# Side-chain swaps in a minibinder against a Planktothrix NYN domain-containing protein

The target is an NYN domain-containing protein from Planktothrix.

Target sequence, possibly one domain of the protein: MKTPTAVYWDVQNGKTSSSKIKHFYQGLIQTSDLLISNAYAYWKQEKKSFEQTLTDIKIDMINVLPGNNAADHRIIEDCNKHILSDQSKSIKTVVLTTGDGGFLPLVQKLKDSKVLVILIWMNNVAEELKNAVDYAYHIDEIDSLIPSFKLNQATPEKLDSPAMIPYTEN

Starting binder sequence: SIDEYLQARLQHLVLFFGANPKEAKKELADIIRELIKELKGISPKLAKEAEKTLKELEKGPATVEVLMRAHAKGMKIIEKANKLQQ

Structure prediction before any mutation:
């Protein structure tokens, strides 16, 4: 039961180490069906090793001109197309990796459409943006224990077994 | 079916249990309360199972182990409820 999810990463506004990105992505795929995973940058100016890391974890690299406004405009355009059109109506969660308050109108549109908005910020973040999203976390707050955490204490009962125990007290 | 926005909230909350378990406990409890409201219109048995889960969560400490147990039970309850409505 993984939620259909789109990730829009404004690399020009928030960048971190390859290891932190891998960790974030590995955590996110535990809970998410990543239908869209886009990173927005002027890729000519990025290191090849960074690009290789994104390629290895299947993040689509979207080229934009330098400057935060170019990435902002393209993310808003892509998100409207993917999420708010009929073609993309299956997406139920949007992850924005930015700190830019210019995304407030987009966040409001998504929430009006009953789409969960998660903000993952890396450097700076506008307070008004943090307050508008459903969940706002720094990338270092992604729990590294999820891949290693055993569910024995909460082991899922088999769906086909009579786990529907009669309520003897009720 | 169970509200998809509520399902998404529950599904993704687990990513943050370690970083802020006290805040995660509050949010998880709120999600389960909303789930109980929906379940009353679907299955009284599942609603009672969710009420038990909420009680155990609220009585327990705000630790990752307690949060993960309640989360797994909540996810399983949702799966059962969605199958009843198919």
């Amino acid at each position: 039961m993984k939620t259909p999810t789109a990730v829009y990463w404004d690399v020009q506004n928030g960048k971190t180490s390859s290891s932190k990105i891998k960790h974030f992505y590995q955590g996110l795929i535990q809970t998410s069906d990543l239908l869209i995973s886009n990173a927005y940058a002027y890729w000519k100016q990025e290191k090849k090793s960074f690009e290789q890391t994104l390629t290895d974890i299947k993040i689509d690299m979207i080229n934009v001109l330098p400057g935060n406004n170019a990435a902002d405009h393209r993310i808003i355009e892509d998100c409207n197309k993917h999420i708010l059109s009929d073609q993309s109506k299956s997406i139920k969660t949007v992850v924005l990796t930015t700190g830019d308050g210019g995304f407030l109108p987009l966040v409001q549109k998504l929430k009006d459409s009953k789409v969960l908005v998660i903000l993952i910020w890396m450097n700076n973040v506008a307070e008004e943006l943090k307050n508008a999203v459903d969940y706002a976390y720094h990338i270092d707050e992604i729990d590294s224990l999820i891949p290693s955490f055993k569910l024995n204490q909460a082991t899922p009962e088999k769906l086909d077994s009579p786990a529907m125990i009669p309520y003897t007290e009720n | 079916s169970i509200d998809e926005y509520l399902q998404a909230r529950l599904q993704h909350l687990v990513l943050f249990f370690g970083a802020n378990p006290k805040e995660a406990k509050k949010e998880l409890a709120d999600i389960i309360r909303e789930l109980i409201k929906e379940l009353k219109g679907i299955s009284p048995k599942l609603a009672k199972e969710a009420e038990k889960t909420l009680k155990e969560l609220e009585k327990g400490p705000a630790t990752v182990e307690v949060l993960m147990r309640a989360h797994a039970k909540g996810m399983k309850i949702i799966e059962k409820a969605n199958k009843l409505q198919q």

All structures and outcomes described here are computed predictions, not experimental measurements.

## Trial 1: R9W/K76R

Binder Arg9, in helix 1, lies against target Leu116 and makes a backbone hydrogen bond to Tyr135. Binder Lys76, in helix 4, has no lasting target contact. R9W/K76R is predicted to leave the binder's hold far looser than that of the starting design, which remains the incumbent.

The variant cannot be placed reliably on the target. A bulky indole may not fit at position 9, although this trial alone cannot separate the swaps.

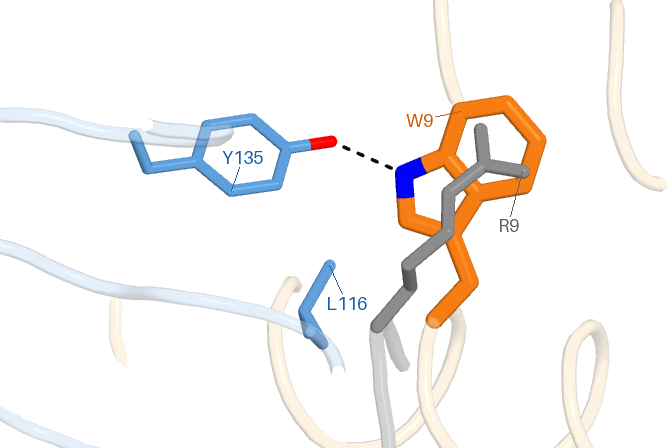
R9W beside target Leu116 and Tyr135, with the old side chain gray, the new one orange and target residues blue. Each close-up shows one of several predicted models, with close polar atoms joined by dashes; the text follows the consensus of the predictions, so the two can differ.

## Trial 2: K76R

K76R alone replaces the same non-contacting lysine in helix 4. One would expect this variant to bind more tightly than the incumbent, and the swap is carried forward.

Arg76 also makes no lasting contact. Elsewhere, binder Ala19 settles against target Tyr137 and binder Arg9 leaves Leu116, changes that do not readily explain the gain. The result does point to R9W as the harmful swap in trial 1.

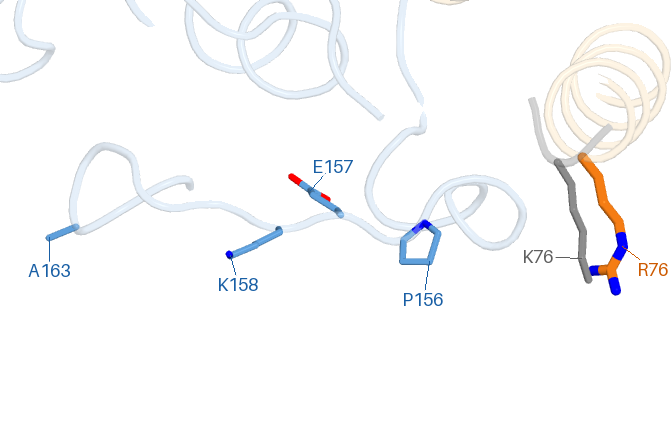
K76R with target Pro156, Glu157, Lys158 and Ala163.

## Trial 3: Y5K/H12F

In helix 1, binder Tyr5 rests on target Lys114, Val115 and Leu116 and hydrogen-bonds to Asp134. Binder His12 sits among Thr3, Ser32, Thr93, Leu116 and Ile118, hydrogen-bonding to Thr31 and Thr93. Y5K/H12F greatly weakens predicted binding and is discarded.

The binder shifts. Lys5 keeps Leu116 and forms a salt bridge with Asp134, while Phe12 meets Leu28, Ile118 and Tyr137. Lost tyrosine packing or a rigid, nonpolar ring at a partly polar site could be responsible.

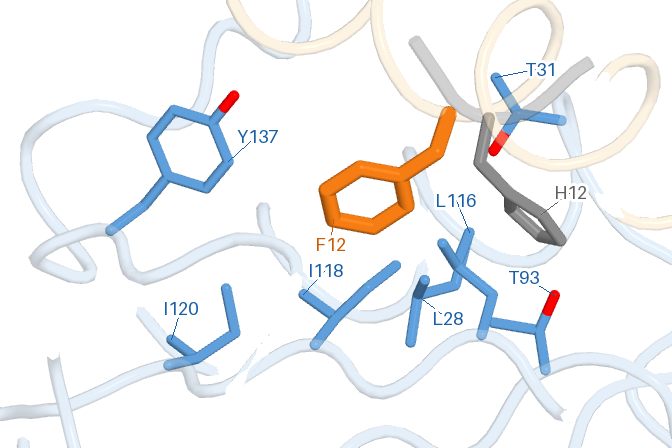
H12F among target Leu28, Thr31, Thr93, Leu116, Ile118 and Tyr137.

## Trial 4: I31F

I31F enlarges binder Ile31, a helix 2 residue that only grazes target Tyr135. The predicted outcome is a large loss of affinity, so isoleucine stays.

No dependable binding arrangement emerges. The ring may crowd Tyr135 or disturb the packing of the binder's own helices.

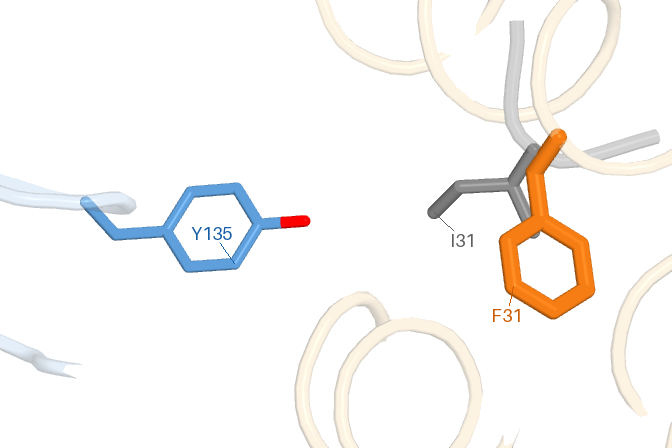
I31F near target Tyr135.

## Trial 5: A8I/R9K

In helix 1, binder Ala8 touches target Leu116, and binder Arg9 makes its backbone hydrogen bond to Tyr135. The affinity of the A8I/R9K variant is estimated to be close to that of the incumbent, and neither swap is adopted.

Ile8 reaches target Thr3 and Lys92 as well as Leu116, and Lys9 adds packing against Leu116. However, the binder moves and its Glu27 loses a hydrogen bond to Tyr135, so gains and losses may cancel.

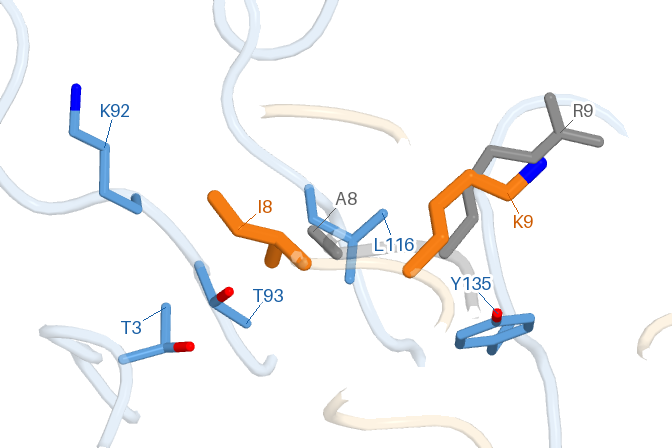
A8I/R9K with target Thr3, Lys92, Thr93, Leu116 and Tyr135.

## Trial 6: F16R

F16R puts a charge in place of binder Phe16, a helix 1 ring lodged against target Ile118, Tyr135, Tyr137 and Leu145. The modelled complex holds together far less tightly than the incumbent's, and the swap is dropped.

Arg16 retains only the tyrosines, and as the binder shifts, its Leu15 leaves target Gly27 and Leu28. This hydrophobic patch probably offers little compensation for stripping water from a charged group.

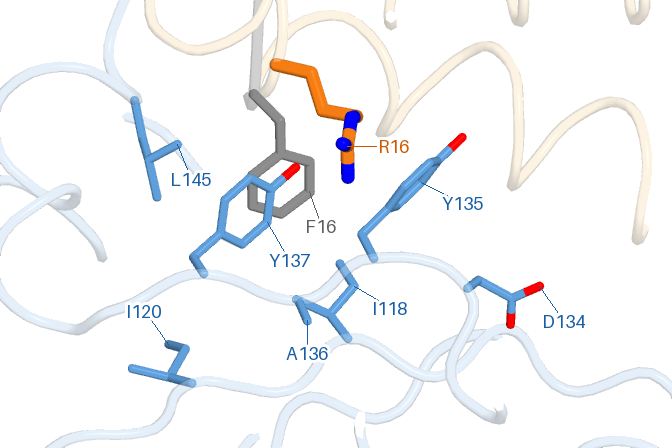
F16R with target Ile118, Ile120, Tyr135, Tyr137 and Leu145.

## Trial 7: R9K/E27R

Both binder residues engage target Tyr135: Arg9 through a backbone hydrogen bond, and Glu27, from helix 2, through packing and a hydrogen bond. R9K/E27R leaves the computed hold tighter than the incumbent's, and both swaps are kept.

Lys9 preserves the backbone bond and adds contact with Leu116. Arg27 still leans on Tyr135 but hydrogen-bonds to the backbone of target Asp134. A positive charge may suit the surroundings of that aspartate, though neither swap is tested alone.

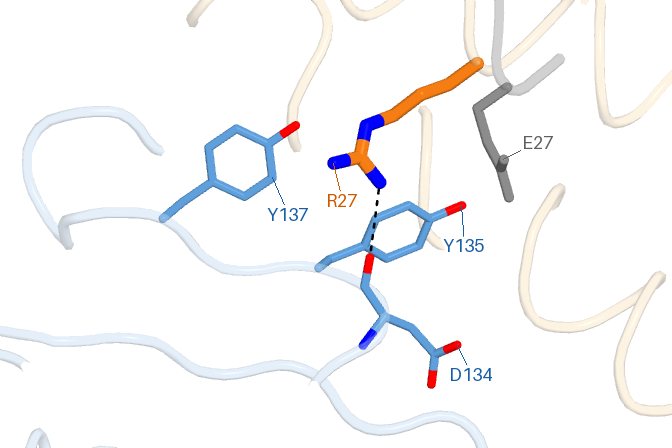
E27R beside target Asp134, Tyr135 and Tyr137.

## Trial 8: V14L/A19I

In helix 1, binder Val14 brushes target Thr31 and Ile146, while binder Ala19 rests on Tyr137 and Glu141. One would expect the V14L/A19I variant to bind more weakly than the incumbent, which stands.

Leu14 now presses on Thr31, and Ile19 extends to target Ser144. The binder is also displaced, suggesting that the added bulk may buy contacts at the expense of overall fit.

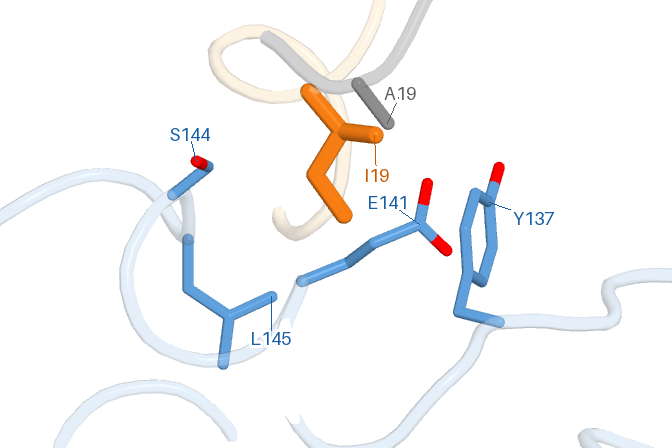
A19I with target Tyr137, Glu141, Ser144 and Leu145.

## Trial 9: L13W

L13W places an indole in helix 1 where binder Leu13 lies against target Tyr135. The swap sharply weakens modelled binding and is rejected.

The variant's position on the target is too uncertain to assign contacts. Space beside Tyr135 may be limited, as the large rings tried at positions 9 and 31 also suggest.

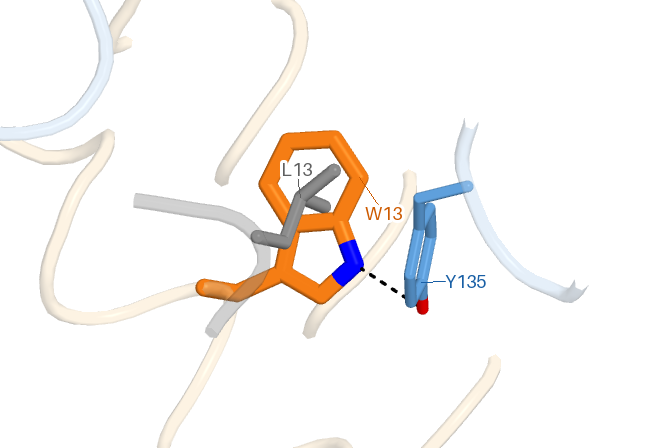
L13W beside target Tyr135.

## Trial 10: K9N

K9N shortens binder Lys9, which touches target Leu116 and makes a backbone hydrogen bond to Tyr135. The prediction is a large loss of affinity, and lysine is retained.

Asn9 touches both residues and hydrogen-bonds to Tyr135 in a shifted complex, so the contacts alone do not explain the loss. Taken with R9W, it suggests a preference for a long, flexible, positive side chain.

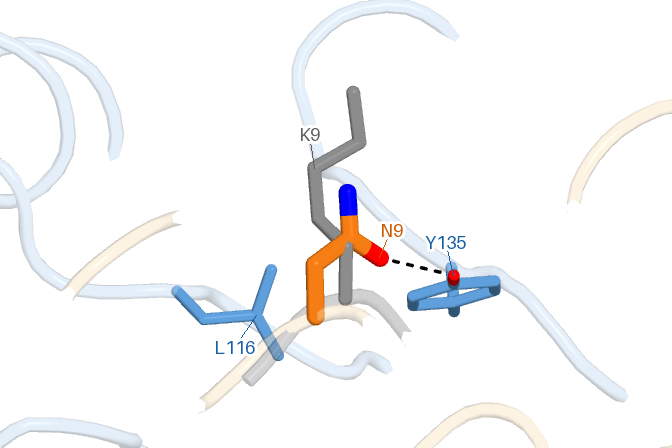
K9N with target Leu116 and Tyr135.

## Trial 11: V14A/L15E

Binder Val14 has only glancing contact with target Thr31 and Ile146. Its helix 1 neighbour Leu15 covers Gly27, Leu28 and Thr31 and shares a backbone hydrogen bond with Asp143. The affinity of V14A/L15E is estimated to be far below the incumbent's, and the pair is discarded.

No trustworthy model of the complex results. Placing a carboxylate against a largely nonpolar stretch of target helix is a plausible cause, but V14A may contribute.

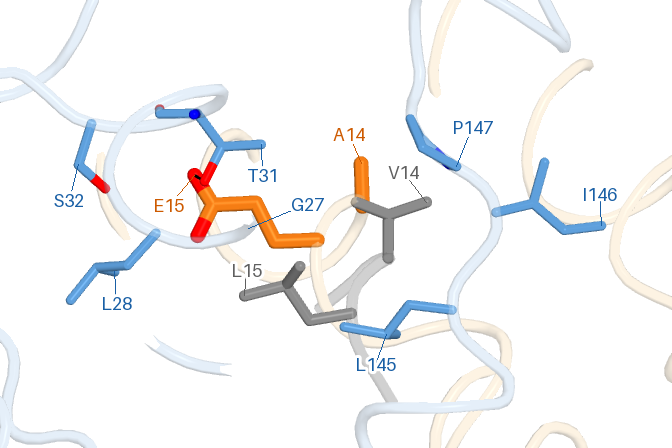
V14A/L15E with target Gly27, Leu28, Thr31 and Ile146.

## Trial 12: F16W

F16W enlarges binder Phe16, which in the present incumbent contacts target Tyr135, Tyr137 and Ile142. The resulting complex is predicted to be less tightly bound, so phenylalanine stays.

Trp16 gains Ala136 and hydrogen bonds to Tyr137 but loses Ile142, and binder Leu15 slips off target Gly27. The larger ring seems to push the helix out of place, though it costs less than arginine does.

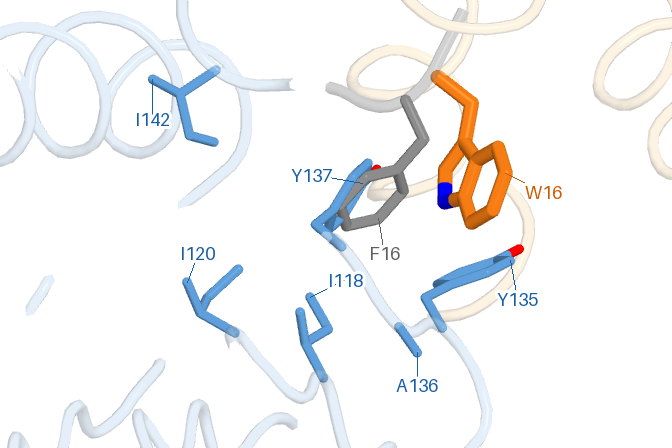
F16W with target Tyr135, Ala136, Tyr137 and Ile142.

## Trial 13: E4Y/Q11H

In helix 1, binder Glu4 forms a salt bridge with target Lys92, while binder Gln11 touches Thr31 and hydrogen-bonds to the Met1 backbone. E4Y/Q11H leaves the predicted hold looser than the incumbent's and is set aside.

In the shifted complex, Tyr4 merely lies against Lys92. His11 keeps the glutamine's contacts and adds packing with Met1 and Lys2 and a hydrogen bond to Thr3. The lost salt bridge may outweigh these additions, but the swaps are not separated.

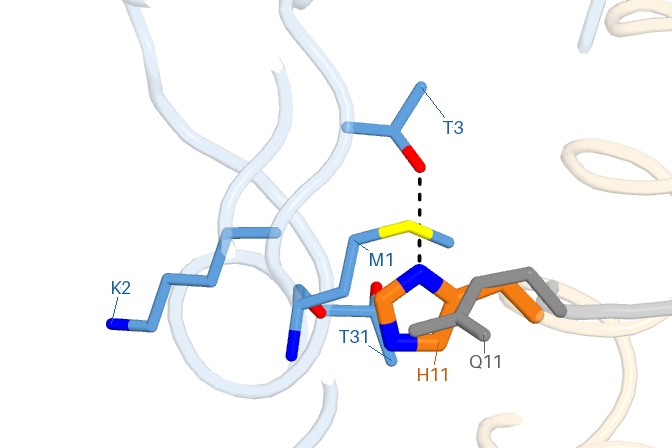
Q11H with target Met1, Lys2, Thr3 and Thr31.

## Trial 14: A19L/M68T

Binder Ala19 sits against target Tyr137 and Glu141, and binder Met68, in helix 4, against Ile146 and Phe149. One would expect A19L/M68T to bind more weakly than the incumbent, and neither swap is kept.

Leu19 adds target Ser144 and Leu145 as the binder moves, whereas Thr68 makes no persistent contact. Either lost methionine packing or crowding at position 19 could account for the decline.

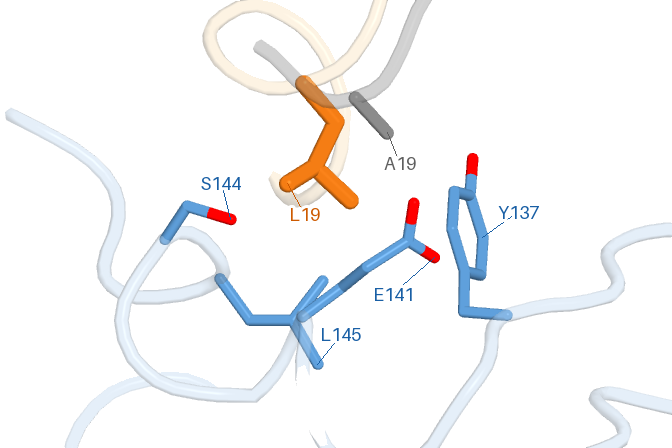
A19L with target Tyr137, Glu141, Ser144 and Leu145.

## Trial 15: H12M

H12M replaces binder His12, which hydrogen-bonds to target Thr31 and Thr93 and also touches Leu116 and Ile118. The swap improves predicted binding and is carried forward.

Met12 gives up the hydrogen bonds but keeps these neighbours and adds Thr3 and Ser32. As the binder resettles, its Ala8 and Gln11 engage target Thr3, and its Phe16 regains Ile118. A flexible thioether probably fills this site better than a rigid ring.

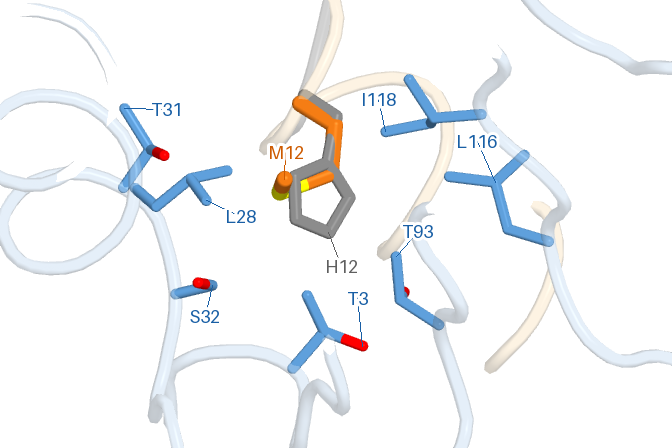
H12M among target Thr3, Thr31, Ser32, Thr93, Leu116 and Ile118.

## The final design and the target's preferences

The best design carries R9K/H12M/E27R/K76R and is predicted to bind far more tightly than the starting design, with a confidently modelled interface.

Final binder sequence: SIDEYLQAKLQMLVLFFGANPKEAKKRLADIIRELIKELKGISPKLAKEAEKTLKELEKGPATVEVLMRAHAKGMRIIEKANKLQQ

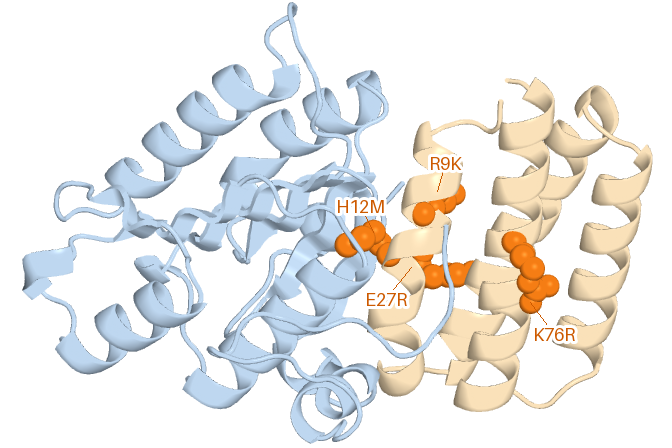
The whole final complex, with the target pale blue, the binder pale orange and the side chains changed by R9K/H12M/E27R/K76R as orange spheres.

The predictions favor an interface carried by binder helix 1, with a hydrophobic centre of moderate-sized side chains. Flexible Met12 lies against target Thr93, Leu116 and Ile118, Leu13 against Tyr135, Leu15 against Gly27 and Thr31, and Phe16 among Ile118, Ile120, Tyr135, Tyr137 and Ile142.

Around this centre, they favor long, positive side chains at binder positions 9 and 27, the latter supported only by a paired swap. Arg76 helps for reasons the contacts leave unclear. Binder Glu4, Tyr5 and Gln11 supply polar links to target Lys92, Asp134 and the N-terminal backbone, respectively. These appear worth keeping, as do Leu15 and a small Ala19, although each is changed only alongside another residue.

The predictions disfavor large rings at binder positions 9, 13 and 31, asparagine at 9, arginine or tryptophan at 16, and probably a negative charge at 15. Against this target, added contacts alone do not ensure better predicted binding, and side chains that fit the available space fare best.